The target was the Immunity protein 35 domain-containing protein from Alteromonadales.

Target sequence: MKINAERAFKILGDELDKLSKESGCELGVIYEDTIQTKDGWIFFYNSSEFLITGDPMDSLAGNGPVFISREGDVKVLDSGRDWEEQL

Starting nanobody (VHH), numbered sequentially along the chain: QVQLVESGGGLVQPGGSLRLSCVASGFTSSPYLINWFRQAPGKEREFVAGVDTEDDSAYYADSVKGRFTVSRDDAKNTVYLQMNSLKPEDTGVYYCKRGGSTPSDGLWGQGTQVTVSS

Predicted structure:
Amino acid sequence: MKINAERAFKILGDELDKLSKESGCELGVIYEDTIQTKDGWIFFYNSSEFLITGDPMDSLAGNGPVFISREGDVKVLDSGRDWEEQL
Amino acid sequence: QVQLVESGGGLVQPGGSLRLSCVASGFTSSPYLINWFRQAPGKEREFVAGVDTEDDSAYYADSVKGRFTVSRDDAKNTVYLQMNSLKPEDTGVYYCKRGGSTPSDGLWGQGTQVTVSS
Repeated sequence: MKINAERAFKILGDELDKLSKESGCELGVIYEDTIQTKDGWIFFYNSSEFLITGDPMDSLAGNGPVFISREGDVKVLDSGRDWEEQL
Repeated sequence: QVQLVESGGGLVQPGGSLRLSCVASGFTSSPYLINWFRQAPGKEREFVAGVDTEDDSAYYADSVKGRFTVSRDDAKNTVYLQMNSLKPEDTGVYYCKRGGSTPSDGLWGQGTQVTVSS
């Protein structure tokens, strides 16, 4: 059963909540960078503080994008490689 | 090449409503995401709402949930943003933009001004 974009964003919210707890900071979606593909969606994120300030000192390292498949499977990708190589 | 043009802005009192239009031309056959953003003077552009053109599923920023609705008219190649219960903090220039699998990504349109003031 395939999910839609609305459901994908809800799943993303749950995943970012988990990552926020692990990193100790609030996270926000970079909506203009969201990619739709045949197989799902690629979501980019950073700290909410960076998204507000634009200050490189607030930017996270190791915050690889989140892939959510049209089946609802979640894969957190490595930041050190292109996302095309990981799917 | 797809072009997206915003219109429908205006001056409205708090509590009022407006409907913005995002008209597409040069459409490809592939579905994609259309996102609405807004920018108040002196602030960064922020996400408002979006829609997947494949099935009209919509998603919203928390600040507008329950007040704004995205819809489409396939016959007119138009995405609408229905804004209800408008507040002064909704004031800004509103833009629509395709979600990014292909970067024409640094180019924003002129937008459409929405002013919510007594």

All structures and outcomes here were computed, and none was measured in an experiment.

Carrying asparagine in place of Gly99 in CDR3, the binder was predicted to bind better than the starting design. Glycine had only grazed the target's Thr34, whereas asparagine packed against it and hydrogen-bonded to the backbone of target Tyr31, Glu32 and Thr34. A short amide suits exposed backbone because it can both donate and accept hydrogen bonds. Binder Lys97 also engaged target Glu32, and a backbone bond between binder Gly100 and target Thr34 gave way to one between binder Ser101 and target Gln36. This variant became the template, the design on which further replacements were made.

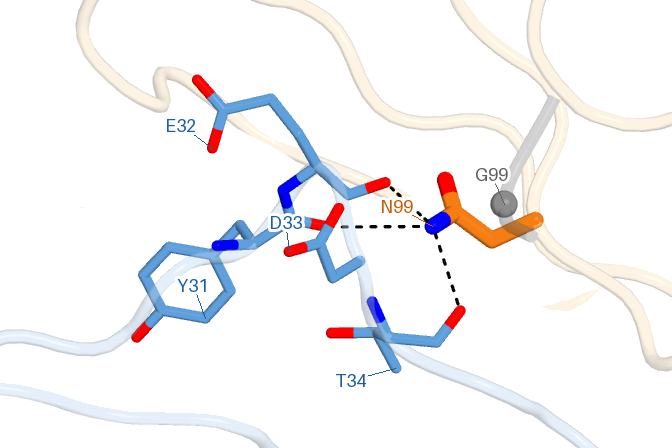
Asparagine in place of Gly99 near target Tyr31, Glu32, Asp33 and Thr34, with the old residue in gray, the new one in orange and the target's residues in blue. Throughout, dashed lines are the polar contacts of just the one model drawn; only those that persist from model to model count as bonds in the text.

Under the replacement that put lysine in place of Tyr32 in CDR1, predicted binding was far worse than the template's. Lysine packed against target Gln36, which tyrosine had only brushed, but binder Ser101 lost its backbone bond to that glutamine. The aromatic ring may have supported the binder's loops in a way that a flexible, charged chain could not.

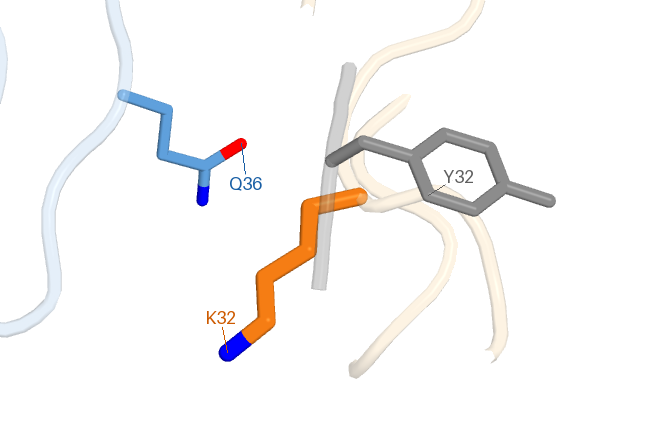
Lysine in place of Tyr32, beside target Gln36.

With serine in place of Thr28, alanine in place of Asp52 and proline in place of Asn99, the binder was expected to bind less tightly than the template. Position 28 in CDR1 made no lasting contact either way. In CDR2, Asp52 had packed against target Ala5 and hydrogen-bonded to target Gln36, while alanine just grazed Ala5. Proline lacked asparagine's bonds to the target backbone. Binder Leu33 and Pro103 gained contacts, while Lys97 and Ser101 each lost ground. The missing hydrogen bonds were a plausible cause, but no single replacement could be blamed.

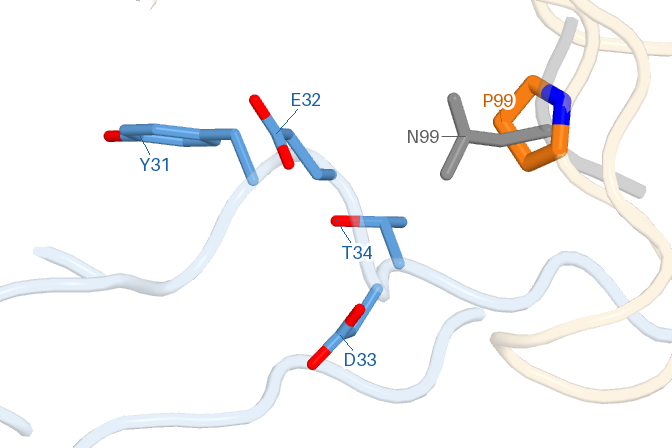
Proline in place of Asn99, with target Tyr31, Glu32, Asp33 and Thr34.

Serine in place of Gly100 in CDR3 seemed to hurt predicted binding relative to the template. Glycine had lain lightly against target Thr34, Ile35 and Gln36, and serine stayed just within reach of the last two. So small a change in contacts explained little. Glycine allows backbone angles that other residues resist, and the loop may have needed that freedom.

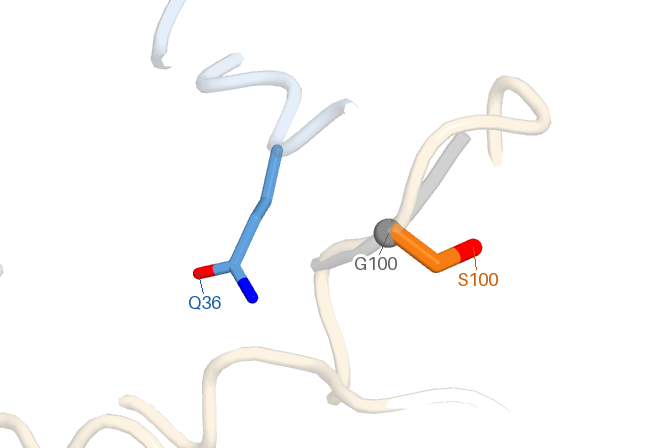
Serine in place of Gly100, near target Gln36.

When it came to aspartate in place of Asn99, serine in place of Gly100 and glutamine in place of Ser101, predicted binding fell far below the template's. No reliable bound arrangement emerged for this CDR3 variant. Aspartate lacks asparagine's side-chain hydrogen-bond donor and would bring a negative charge near target Glu32 and Asp33. That may have contributed, but Ser100 had already been unfavorable alone, and the effects could not be separated.

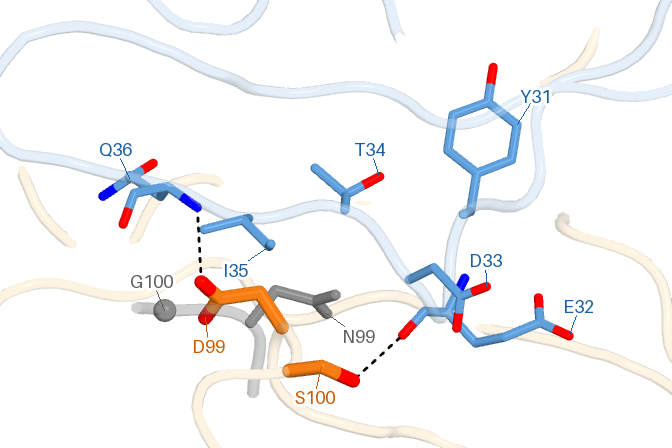
Aspartate in place of Asn99 and serine in place of Gly100, with the target stretch from Tyr31 to Gln36.

Carrying lysine in place of Pro31 in CDR1, the binder was predicted to bind far worse than the template. Both residues made only glancing contact with target Gln36, so the contacts did not account for the drop. One possibility was that proline's rigid ring held CDR1 in a useful shape.

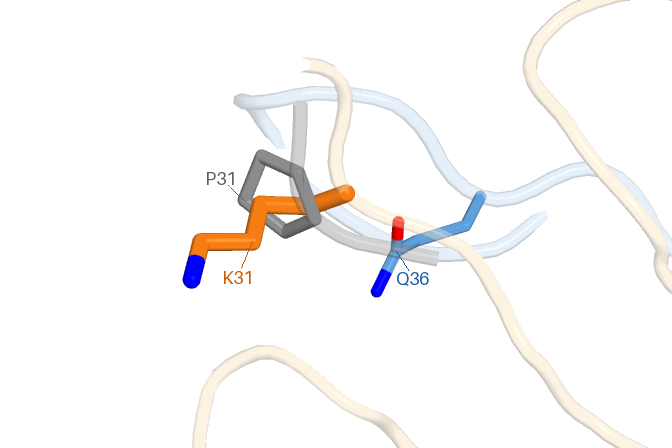
Lysine in place of Pro31, near target Gln36.

Under the replacement that put glutamine in place of Asp52, predicted binding was essentially unaffected. Glutamine kept the packing against target Ala5 and the hydrogen bond to target Gln36. Its longer side chain also packed against Gln36 and bonded to target Trp41, while binder Lys97 stopped packing against target Glu32. A negative charge was apparently not required here, and the added contacts brought no net gain. The template kept Asp52.

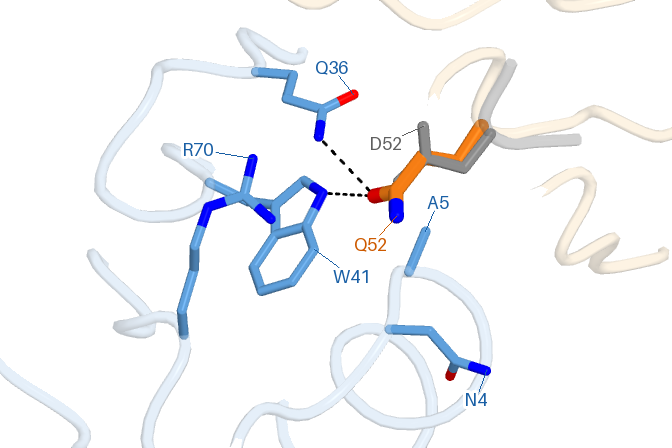
Glutamine in place of Asp52, among target Asn4, Ala5, Gln36, Trp41 and Arg70.

With isoleucine in place of Asp52, the binder was expected to bind far less tightly than the template, and it could not be placed on the target with confidence. Isoleucine cannot make the side-chain hydrogen bond to target Gln36 that aspartate and glutamine had made. It also branches close to the backbone, and that greasy bulk may have fitted poorly in a partly polar site.

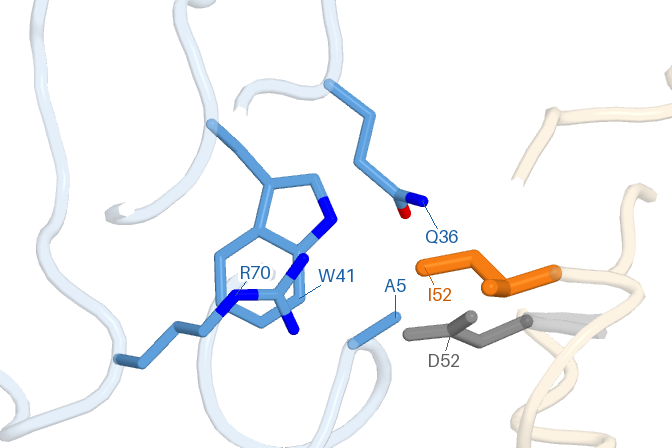
Isoleucine in place of Asp52, with target Ala5, Gln36, Trp41 and Arg70.

Serine in place of Thr28, proline in place of Asn99 and arginine in place of Gly106 together seemed to help predicted binding relative to the template. Neither position 28 nor position 106, in CDR3, was in lasting contact with the target before or after. Proline gave up asparagine's hydrogen bonds and packed against target Glu32 and Thr34. Binder Asn35 now bonded to the backbone of target Tyr31, and binder Gly100 paired backbone to backbone with target Glu32, while the Lys97 and Ser101 contacts disappeared. CDR3 appeared to have settled differently against the target, though this variant alone could not show which replacement was responsible. It became the template, carrying all three forward.

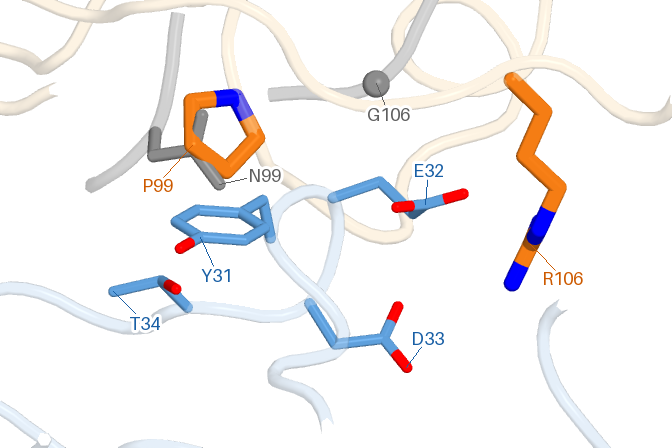
Proline in place of Asn99 and arginine in place of Gly106, with target Tyr31, Glu32, Asp33 and Thr34.

When it came to restoring asparagine in place of Pro99, predicted binding got far worse than the new template's. Asparagine packed against target Thr34 and bonded to its backbone, and binder Tyr32, Asp52 and Lys97 gained hydrogen bonds. However, the bonds from binder Asn35 and Gly100 were lost, as was a salt bridge between binder Glu54 and target Arg70. This variant isolated proline's value alongside Ser28 and Arg106. Its ring probably fixed the loop so that neighboring residues could meet the target's backbone.

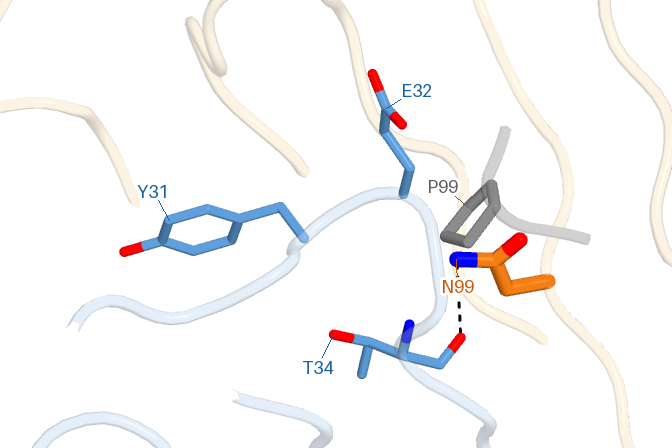
Asparagine in place of Pro99, with target Tyr31, Glu32 and Thr34.

Carrying alanine in place of Asp52, the binder was predicted to bind better than the template. Here aspartate had packed against target Ala5 without bonding to target Gln36. Alanine only skimmed both, and the backbone of binder Pro31 gained a hydrogen bond to Gln36. Removing a charge that lacked a partner on the target may have helped, and alanine added none of isoleucine's bulk. This variant became the template. It differed from the earlier, unfavorable combination of Ser28, Ala52 and Pro99 only by Arg106, so that arginine seemed to matter indirectly, perhaps through loop shape or attraction to an acidic target.

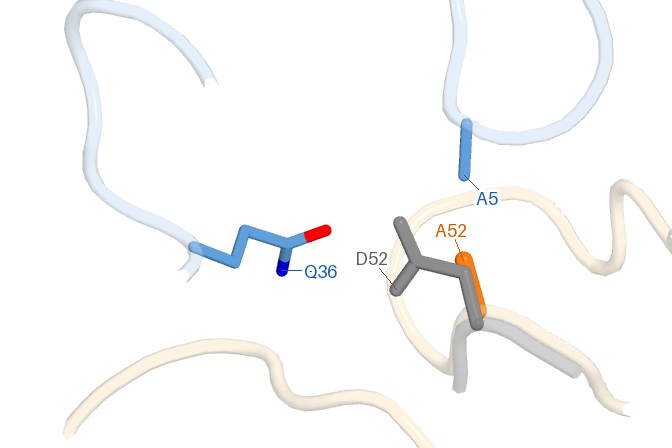
Alanine in place of Asp52, near target Ala5 and Gln36.

Under the replacement that put lysine in place of Tyr59 in CDR2, predicted binding was far worse than the template's, with no dependable model of the complex. Tyrosine had packed against Ala5 and Phe9 on a target helix. A narrow, charged side chain was probably a poor cover for that nonpolar patch.

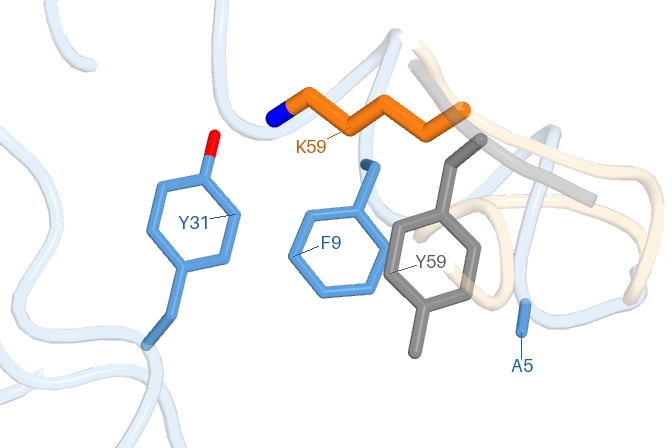
Lysine in place of Tyr59, laid onto the earlier design's pose beside target Ala5, Phe9 and Tyr31.

With leucine in place of Tyr59, the binder was likewise expected to bind far less tightly than the template, and its position on the target was uncertain. Leucine is hydrophobic, so greasiness alone did not seem to be enough. Spanning target Ala5 and Phe9 probably called for the reach and flat face of a ring.

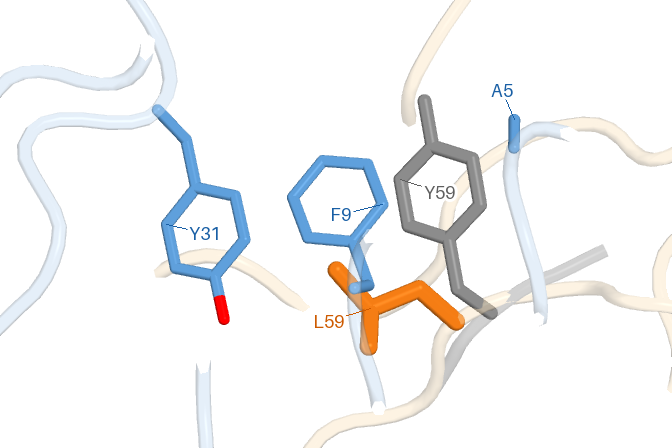
Leucine in place of Tyr59, overlaid on the earlier design's pose with target Ala5, Phe9 and Tyr31.

Tryptophan in place of Tyr59 seemed to matter little for predicted binding. It preserved the packing against target Ala5 and Phe9 and extended to target Tyr31, while binder Ser57 lost contact with target Asn4. This supported a preference for an aromatic residue, with no net benefit from a larger one. The template kept Tyr59.

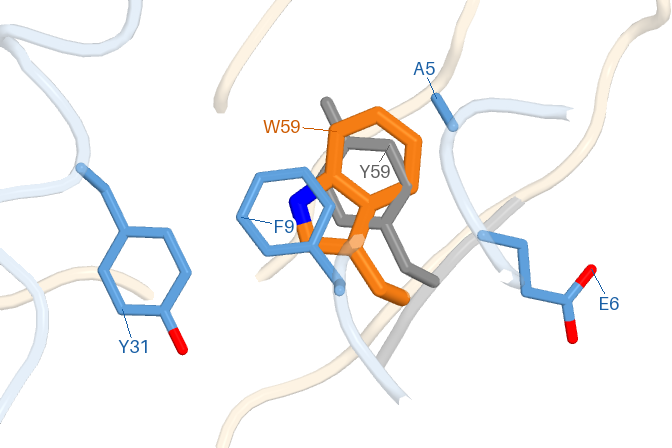
Tryptophan in place of Tyr59, with target Ala5, Glu6, Phe9 and Tyr31.

When it came to phenylalanine in place of Leu33, leucine in place of Glu54 and arginine in place of Tyr59, predicted binding dropped far below the template's, and no convincing complex was found. The variant enlarged a CDR1 residue that had packed against target Thr34 and Gln36, removed the CDR2 acid that had paired with target Arg70, and put a charge where a ring had covered target Ala5 and Phe9. Any of these could have contributed.

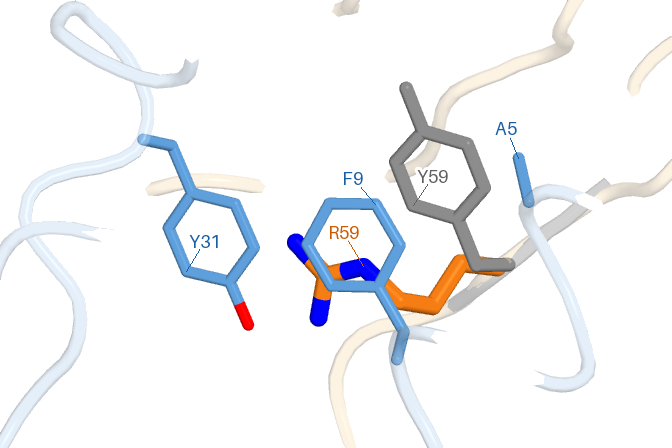
Arginine in place of Tyr59, set onto the earlier design's pose near target Ala5, Phe9 and Tyr31.

Carrying valine in place of Pro99, the binder was predicted to bind worse than the template. Valine packed against target Thr34, Ile35 and Gln36, leaving Glu32, and binder Gly100 lost its backbone bond to that glutamate. Binder Leu33 exchanged target Gln36 for Trp41, and binder Phe47 reached target Phe9. Since valine is nonpolar and similar in size, proline's advantage more likely came from its constraint on the backbone.

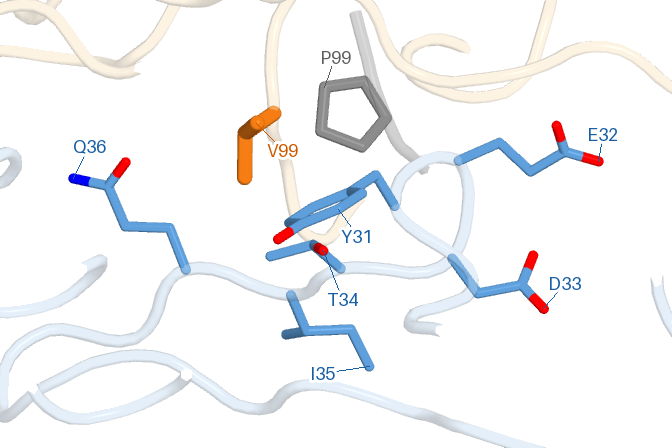
Valine in place of Pro99, with the target stretch from Tyr31 to Gln36.

Under the replacements that put proline in place of Tyr32, isoleucine in place of Leu33 and alanine in place of Tyr59, predicted binding was far worse than the template's, and the binder had no well-defined placement. The first two could have distorted CDR1 beside target Thr34 and Gln36, while the third stripped the ring from target Ala5 and Phe9. The result fitted the other losses of an aromatic residue at position 59, without isolating that cause.

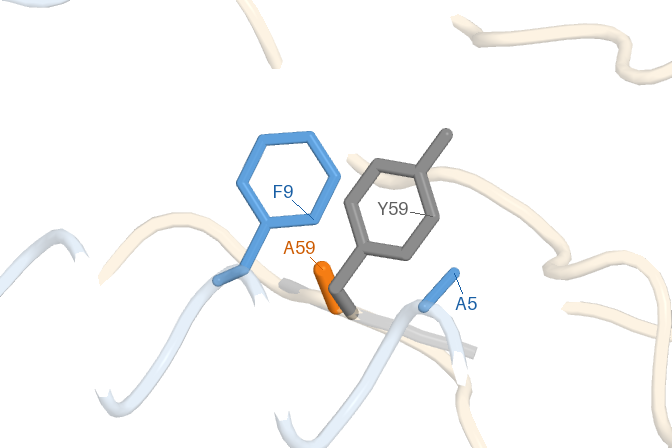
Alanine in place of Tyr59, superimposed on the earlier design's pose with target Ala5 and Phe9.

The best design overall had serine in place of Thr28, alanine in place of Asp52, proline in place of Gly99 and arginine in place of Gly106. It was predicted to bind far better than the starting design, with a confidently modelled interface.

Final sequence: QVQLVESGGGLVQPGGSLRLSCVASGFSSSPYLINWFRQAPGKEREFVAGVATEDDSAYYADSVKGRFTVSRDDAKNTVYLQMNSLKPEDTGVYYCKRPGSTPSDRLWGQGTQVTVSS

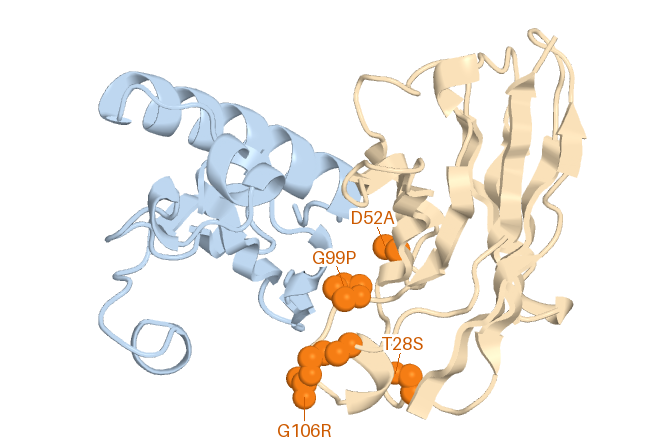
The whole final complex, with the target in pale blue, the binder in pale orange and the side chains that differ from the start as orange spheres.

Taken together, the predictions favored a binder that covered the target's Ala5 and Phe9 with an aromatic residue at position 59, either tyrosine or tryptophan, and fitted closely along the target's Tyr31 to Gln36. On that stretch, Pro99 packed against target Glu32 and Thr34, and Gly100 bonded to the Glu32 backbone. Asparagine at 99 had improved on glycine, but proline was preferred once Ser28 and Arg106 were present. In that setting, a small, neutral alanine was favored over aspartate at 52. In CDR1, Leu33 packed against target Thr34 and Gln36, and the Pro31 backbone bonded to Gln36.

The binder's framework aromatics completed the modelled interface, with Phe37 and Phe47 against target Tyr31, and Phe37 and Trp108 against target Glu32. Binder Ser57 lay against target Asn4, and the acidic Glu54 paired with target Arg70. None of these, nor Leu33, was varied alone, so the case for keeping them rested on their contacts.

The predictions disfavored lysine or leucine at binder position 59, lysine at 31 or 32, isoleucine at 52, serine at 100, and valine in place of Pro99. Extra contacts did not reliably improve predicted binding, and residues that appeared to hold the binder's loops in shape were worth preserving even where they hardly met the target.